The target is a bacterial HD domain-containing protein, and the sequence used here may be just one domain of it. Its binding site is a mostly helical surface, edged by loops, that mixes charged and hydrophobic side chains.

Target sequence: MNKILSEMRDYFGEDERRVEHAGKVLYYAGRILKKENANPDVVIPAAILHDIGIKECERKYLSTNGQLQEKEGPPIARKILEKLKIKPEIIKEVCEIIASHHSKGEINTLNFKVLWDADWLVNLRDEYDIKDTKRLKRIIDKVFLTEEGKRIAGLIYLRSRKR

Starting minibinder, 65 residues: SELEVLFEIFTEILEEIYEQYKRAYAANGSTEVFLDFMAQLQALIAEYPEVQEHEDFEEVVLRYL

This is the structural model for those sequences.
Amino acid sequence: MNKILSEMRDYFGEDERRVEHAGKVLYYAGRILKKENANPDVVIPAAILHDIGIKECERKYLSTNGQLQEKEGPPIARKILEKLKIKPEIIKEVCEIIASHHSKGEINTLNFKVLWDADWLVNLRDEYDIKDTKRLKRIIDKVFLTEEGKRIAGLIYLRSRKR
Amino acid sequence: SELEVLFEIFTEILEEIYEQYKRAYAANGSTEVFLDFMAQLQALIAEYPEVQEHEDFEEVVLRYL
């Protein structure tokens, strides 16, 4: 098991929802990485750790508000990655991505876009009525930032319900 | 076709590792069991990389996520 993945699992413990979400985001991030020229050394840790701030947000604020997560996540991710002796420049970029992953703010690198699309692939089903394919197509065209992320989303959500 | 045969094999093995995961989860309930399943899924895809070209690949895999 990836050492960063093990640290995330240990941090969340038996919180199935958070661990499973991170695992699914990592899966799709890995899929997009094979077709996009992003850096796995940044994307993989970012995918694993992007929601690491949720536990502290719930504890401190009784809230999972995205801006609060962007505040609380980076220090926790930094501590984990420093413990594992990850290169400082990689830690810096991963923390910047985590700090922006709900707002698409200042960061617009391909690494950020891969994580953003992977997270959307996991969440899209829960956010929208999957029966309205015209609306889903508009949403996918608007929110997805990589060609491969859009392609996967189309194959999952925009295929005709021929079955 | 060769792709259809590979995809059938992939799907059968995927069902097997998913059933192993369900049994392990029922016995243990640990979040590690899901991450182990995800690792096995990724290894299976690496063994049969051509199946990613099958038009049903994403839909079939989604059933197990």
């Amino acid at each position: 098991m990836n050492k960063i993945l093990s640290e995330m699992r240990d941090y969340f413990g038996e919180d199935e929802r958070r661990v499973e979400h991170a695992g699914k985001v990592l899966y799709y991030a890995g899929r997009i990485l094979k077709k996009e020229n992003a850096n796995p050394d940044v994307v993989i840790p970012a995918a694993i750790l992007h929601d690491i701030g949720i536990k502290e947000c719930e504890r401190k604020y009784l809230s999972t508000n995205g801006q609060l997560q962007e505040k609380e996540g980076p220090p926790i991710a930094r501590k984990i990655l420093e413990k594992l002796k990850i290169k400082p420049e990689i830690i810096k970029e991963v923390c910047e991505i985590i700090a922006s992953h709900h707002s698409k703010g200042e960061i617009n690198t391909l690494n950020f876009k891969v994580l953003w699309d992977a997270d959307w692939l996991v969440n899209l089903r829960d956010e929208y009525d999957i029966k309205d394919t015209k609306r889903l197509k508009r949403i996918i065209d608007k929110v997805f930032l990589t060609e491969e992320g859009k392609r996967i989303a189309g194959l999952i959500y925009l295929r005709s319900r021929k079955r | 076709s060769e792709l259809e045969v590979l995809f059938e094999i992939f799907t059968e093995i995927l069902e097997e590792i998913y059933e192993q995961y369900k049994r392990a989860y029922a016995a243990n309930g640990s979040t590690e069991v899901f991450l182990d399943f995800m690792a096995q899924l990724q290894a299976l895809i690496a063994e049969y990389p051509e199946v990613q070209e099958h038009e049903d690949f994403e839909e079939v895999v989604l059933r197990y996520l």

All structures and binding effects described here are computed predictions, not measurements. Each design makes one change to the working design, the best-ranked binder so far, and is compared with it. Changes are always in the binder.

## Design 1: threonine 31 to serine

Binder Thr31, in helix 2, hydrogen-bonds to target Gly13 and Glu14 and rests against Glu14, Glu16 and Val19. Carrying serine, the binder is predicted to bind about as before, so the start remains the working design. Serine keeps only the Glu16 and Val19 contacts, which suggests that those hydrogen bonds are dispensable.

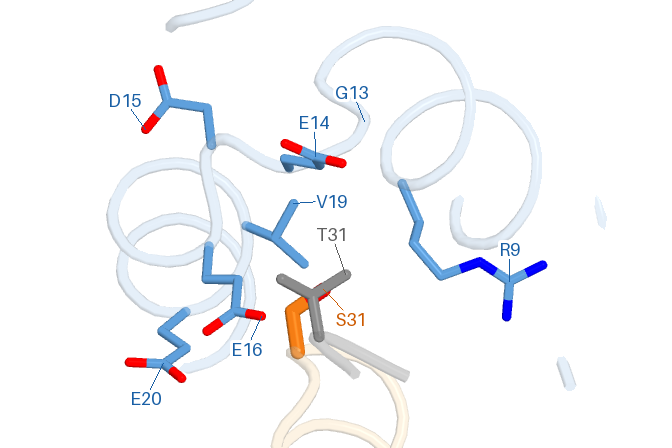
Threonine 31 (old side chain, gray) to serine (new, orange), with target residues including Gly13, Glu14, Glu16 and Val19 in blue. Throughout, dashed lines are the polar contacts of just the one model drawn; the text follows the consensus of the predictions, so the two can differ.

## Design 2: arginine 63 to tyrosine

Binder Arg63, in helix 4, has no lasting contact with the target. With tyrosine, the binder is expected to bind about as tightly, and arginine stays. The ring finds no partner either, so this position probably contributes little.

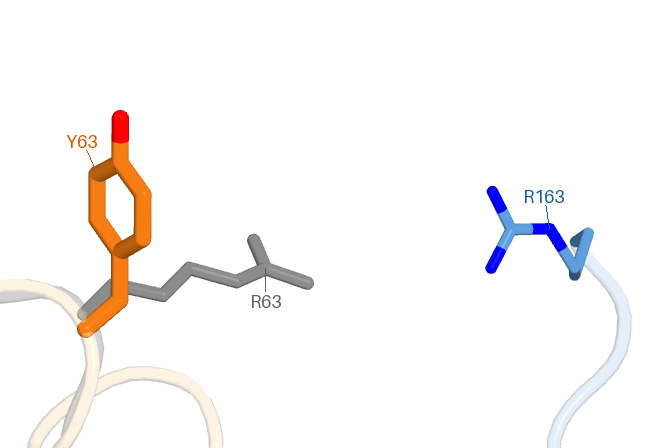
Arginine 63 to tyrosine, with target Arg163.

## Design 3: tyrosine 25 to lysine

Binder Tyr25, in helix 1, lies against target Glu16 and hydrogen-bonds to it. The change improves predicted affinity, and Lys25 joins the working design. Lysine forms salt bridges with both Glu16 and Glu20 of the target. These acids sit about one helical turn apart, and a flexible, positively charged side chain probably suits them better than a neutral ring.

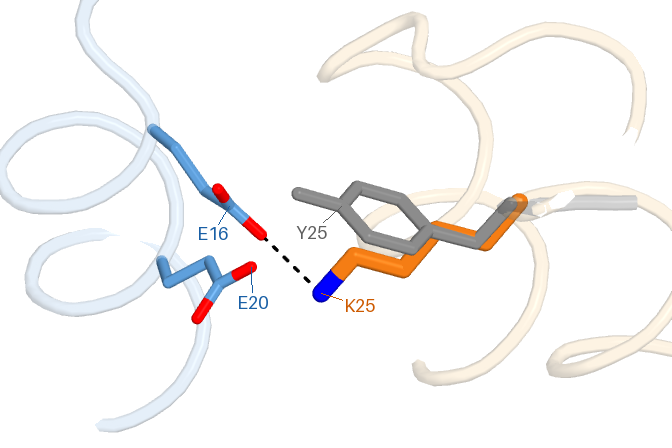
Tyrosine 25 to lysine, with target Glu16 and Glu20.

## Design 4: leucine 35 to valine

Binder Leu35, in helix 2, nestles among target Met1, Leu5, Arg9 and Val19. Given valine, the binder is predicted to bind far less readily, so leucine stays. Valine no longer reaches Met1 or Val19, and binder Thr31 loses its hydrogen bond to target Gly13. Hydrophobic character alone seems insufficient: the side chain must also be long enough to span the patch.

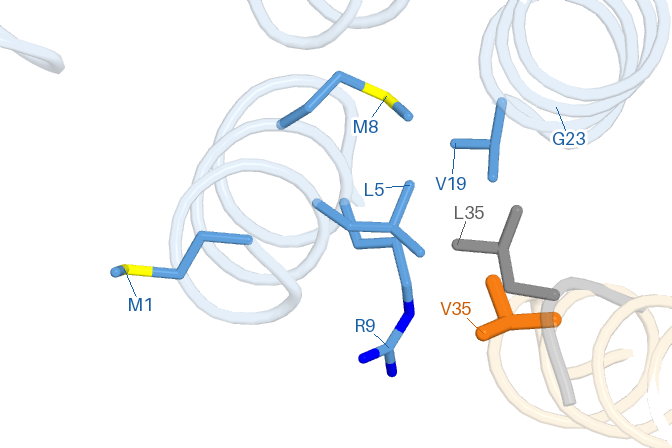
Leucine 35 to valine, with target Met1, Leu5, Arg9 and Val19.

## Design 5: threonine 31 to serine, alongside Lys25

Binder Thr31 now hydrogen-bonds to the backbone of target Gly13 and touches Glu14, Glu16 and Val19. With serine, modelled binding is about as tight, and the change is set aside. Again only the Glu16 and Val19 contacts survive, so a slightly smaller residue appears to be tolerated.

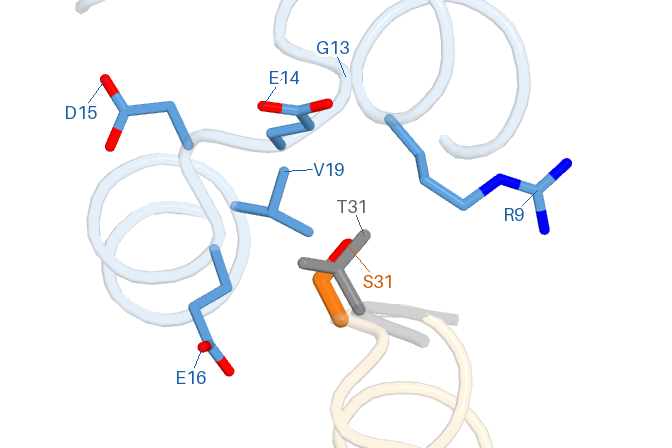
Threonine 31 to serine, with target Gly13, Glu14, Glu16 and Val19.

## Design 6: glutamate 58 to aspartate

Binder Glu58, in helix 4, forms a salt bridge with target Arg31 and leans on Leu155. The change leaves predicted affinity about as it is, and glutamate stays. Aspartate keeps the bridge and touches target Ile156 in place of Leu155, so the preserved charge may make the shorter reach acceptable.

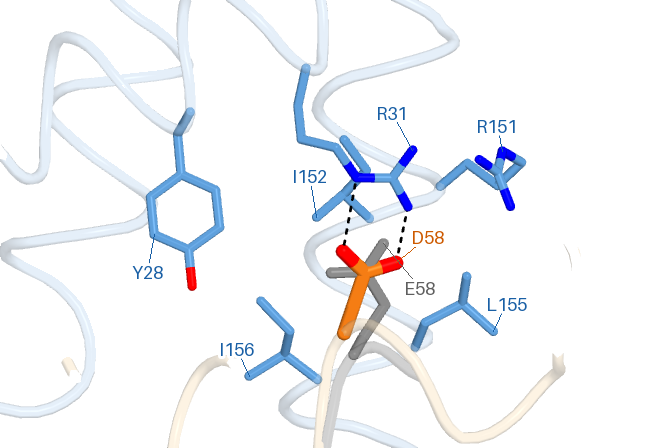
Glutamate 58 to aspartate, with target Arg31, Leu155 and Ile156.

## Design 7: aspartate 36 to asparagine

Binder Asp36, in helix 2, only grazes target Met1. Bearing asparagine, the binder is expected to bind much as before, and the working design stands. The neutral amide makes the same faint contact, suggesting that the charge does little here.

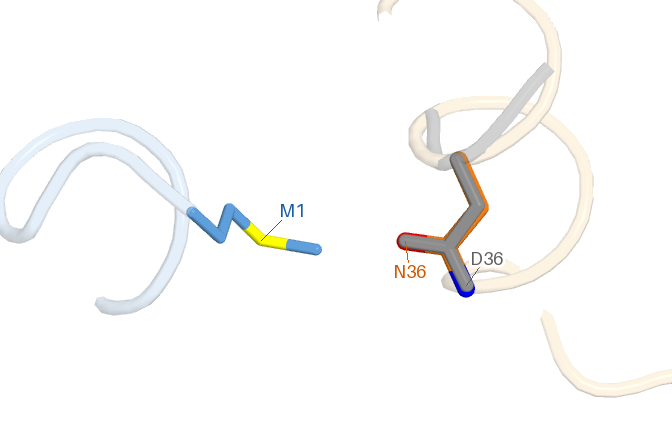
Aspartate 36 to asparagine, with target Met1.

## Design 8: arginine 63 to aspartate

Binder Arg63 still lacks a stable partner on the target. With aspartate, the binder is predicted to hold on about as tightly, so arginine remains. Aspartate also makes no persistent contact. Tolerance of both a ring and a reversed charge fits a position outside the interface.

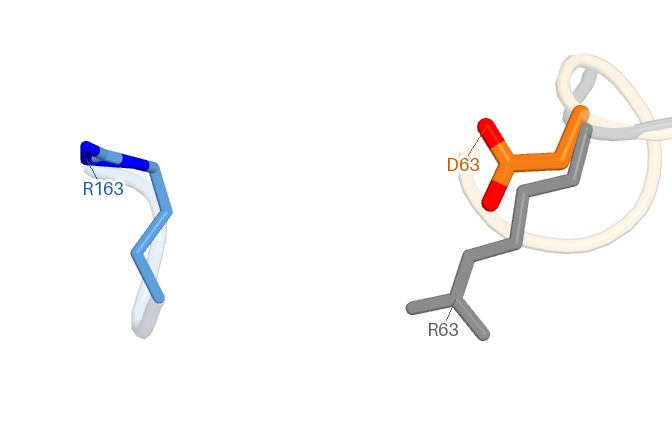
Arginine 63 to aspartate, with target Arg163.

## Design 9: threonine 31 to tyrosine

Binder Thr31 sits against target Glu14, Glu16 and Val19, hydrogen-bonded to the Gly13 backbone. The change sharply weakens predicted affinity and is dropped. No reliable bound arrangement emerges, so the new contacts are unknown. Since serine is tolerated, the likely problem is the bulk of the ring.

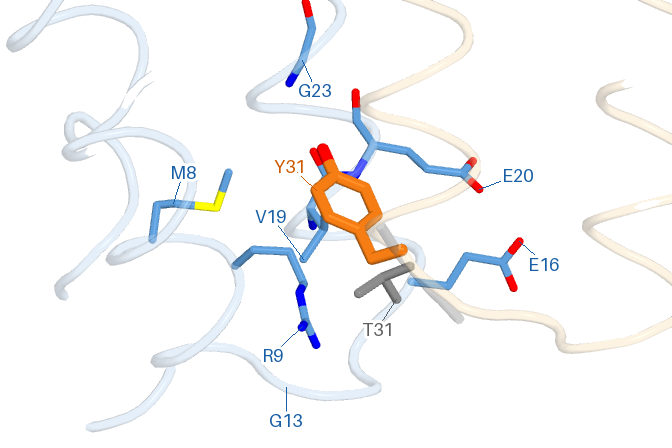
Threonine 31 to tyrosine, laid onto the earlier design's pose, with target Arg9, Gly13, Glu16 and Val19.

## Design 10: phenylalanine 34 to leucine

Binder Phe34, in helix 2, lies across target Glu20 and Lys24. Carrying leucine, the binder is predicted to bind far less readily, and phenylalanine stays. The variant's placement is too uncertain to read contacts from. Charged side chains have nonpolar stems, and a broad ring may cover these better than leucine can.

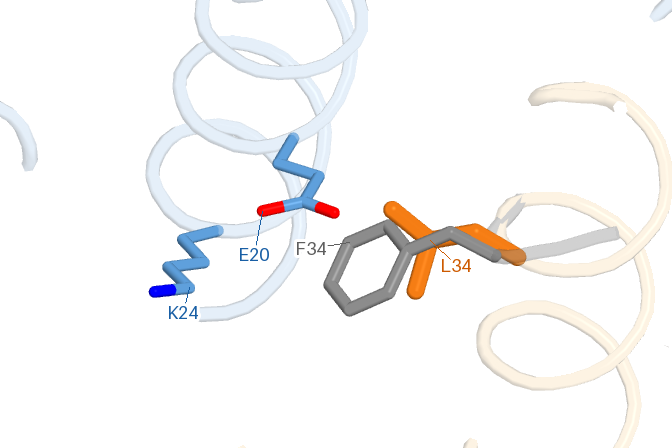
Phenylalanine 34 to leucine, with target Glu20 and Lys24.

## Design 11: phenylalanine 57 to tryptophan

Binder Phe57, in helix 4, lightly brushes target Tyr27 and Arg31. With tryptophan, the binder is expected to bind much less tightly, so the change is discarded. The larger ring presses on Arg31, while binder Gln52 loses its hydrogen bond to that residue and binder Glu59 loses its salt bridge to target Arg159. The added bulk may unsettle these polar pairings.

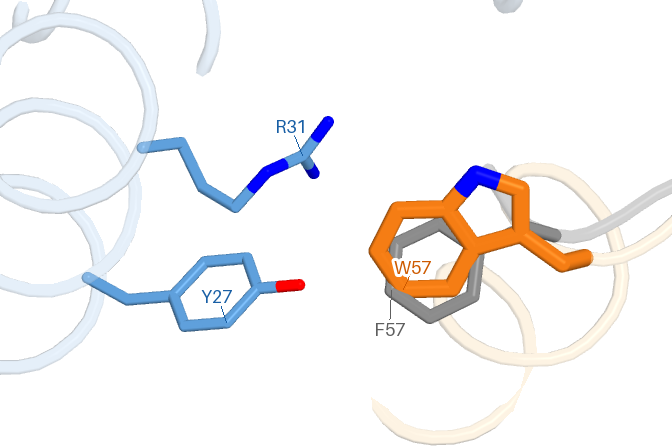
Phenylalanine 57 to tryptophan, with target Tyr27 and Arg31.

## Design 12: isoleucine 13 to lysine

Binder Ile13, in helix 1, makes no sustained contact with the target. The change improves computed affinity, and Lys13 joins Lys25 in the working design. Lysine has no target partner either, so contacts do not explain the gain. One possibility is that a charged, helix-friendly residue better suits the binder's own fold.

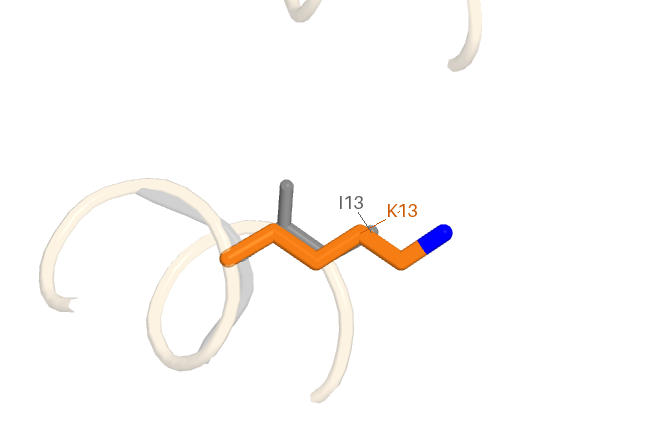
Isoleucine 13 to lysine, with no target residue close enough to draw.

## Design 13: threonine 31 to tyrosine, alongside Lys13

Binder Thr31 now hydrogen-bonds to target Arg9, Gly13 and Glu14, and still touches Glu16 and Val19. Given tyrosine, the binder is again predicted to bind far less readily, and threonine stays. This time the modelled tyrosine touches all of those residues, but hydrogen-bonds only to Gly13, and binder Glu32 comes away from target Met1. Crowding remains the likely cause, since a residue can touch widely and still fit poorly.

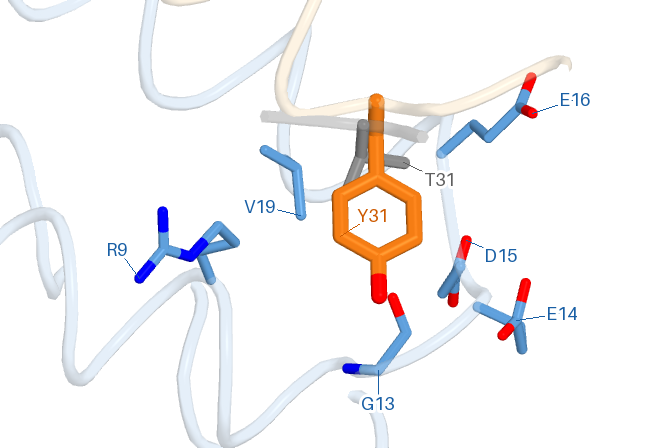
Threonine 31 to tyrosine, with target Arg9, Gly13, Glu14, Glu16 and Val19.

## Design 14: serine 30 to valine

Binder Ser30, in the loop before helix 2, hydrogen-bonds to target Arg9. With valine, modelled binding is less tight, so serine is retained. Valine has no hydroxyl for that bond and merely skims target Glu16, which loses its salt bridge to binder Lys25. A small polar residue may help position this loop and its neighbours.

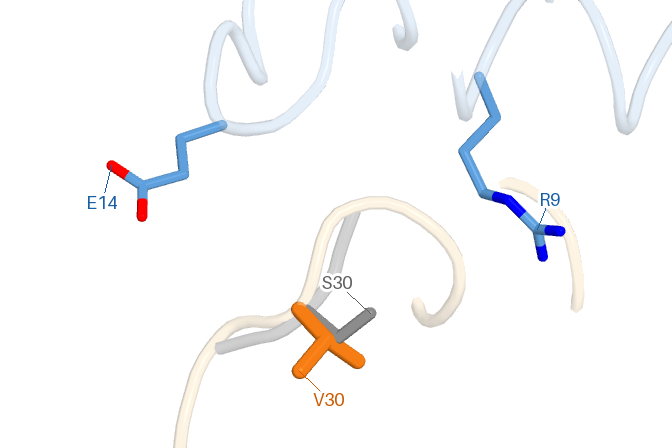
Serine 30 to valine, with target Arg9 and Glu14.

## Design 15: valine 61 to methionine

Binder Val61, in helix 4, rests on target Tyr27. The change weakens predicted affinity and is not kept. Methionine still meets Tyr27, but binder Leu41 no longer does, and binder Gln52 loses its bond to target Arg31. The longer chain probably disturbs the cluster around the tyrosine ring.

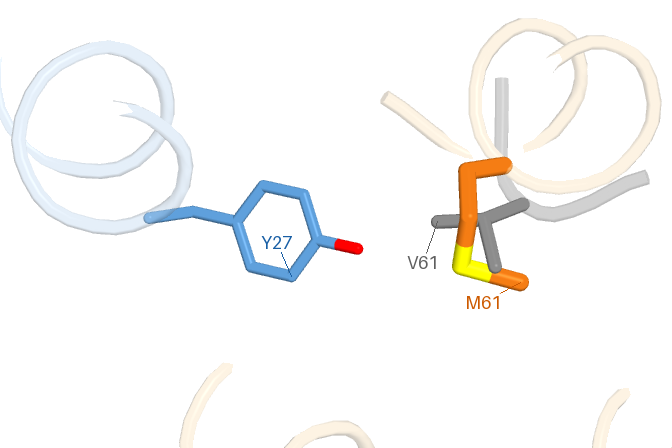
Valine 61 to methionine, with target Tyr27.

## Design 16: leucine 62 to alanine

Binder Leu62, in helix 4, makes only glancing contact with target Tyr28 and Ile156. Bearing alanine, the binder is predicted to bind more readily, and Ala62 enters the working design. Alanine settles against Ile156, so the smaller side chain may let the surfaces fit more closely.

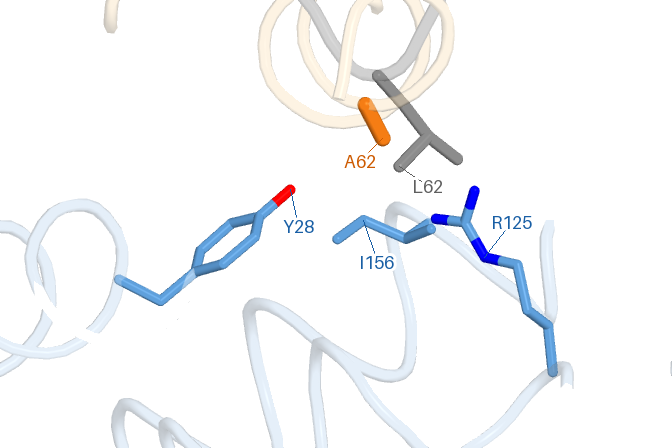
Leucine 62 to alanine, with target Tyr28, Arg125 and Ile156.

## What the predictions favor

The best design of the series combines isoleucine 13 to lysine, tyrosine 25 to lysine and leucine 62 to alanine. It ranks far above the start in predicted binding, and its interface is modelled with confidence.

Its sequence: SELEVLFEIFTEKLEEIYEQYKRAKAANGSTEVFLDFMAQLQALIAEYPEVQEHEDFEEVVARYL

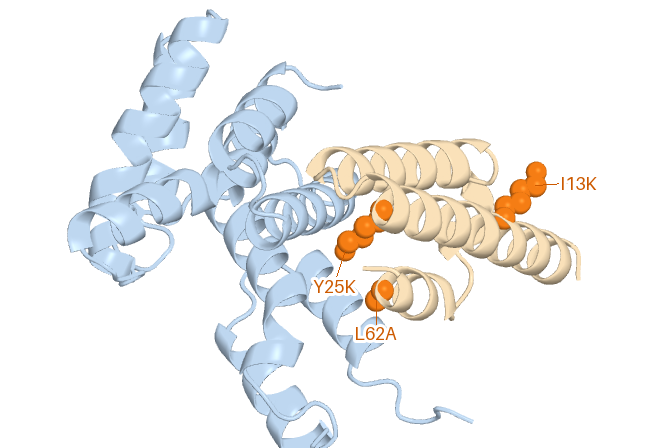
The whole final complex, with the target pale blue, the binder pale orange and the side chains that differ from the start as orange spheres.

Near the target's N-terminus, the predictions favor a positive charge at binder position 25, facing target Glu16 and Glu20. Beside it, the binder does best with a small polar residue at 30, threonine or serine at 31, an aromatic ring at 34 and the reach of leucine at 35.

Target Tyr27 gathers binder Met38, Leu41, Ile45, Val61 and Leu65 into a hydrophobic cluster, although only position 61 is varied here. Binder acids pair with target arginines: Glu32 with Arg9, Asp56 and Glu59 with Arg159, and either acid at 58 with Arg31. Alanine is favored at binder position 62, as is lysine at 13, away from the interface, while 36 and 63 tolerate the changes tried.

The predictions argue against bulky replacements at binder positions 31, 57 and 61, against trimming 34 or 35, and against swapping the hydroxyl at 30 for a branched hydrophobic group. Overall, they favor complementary charges and side chains sized to the space available.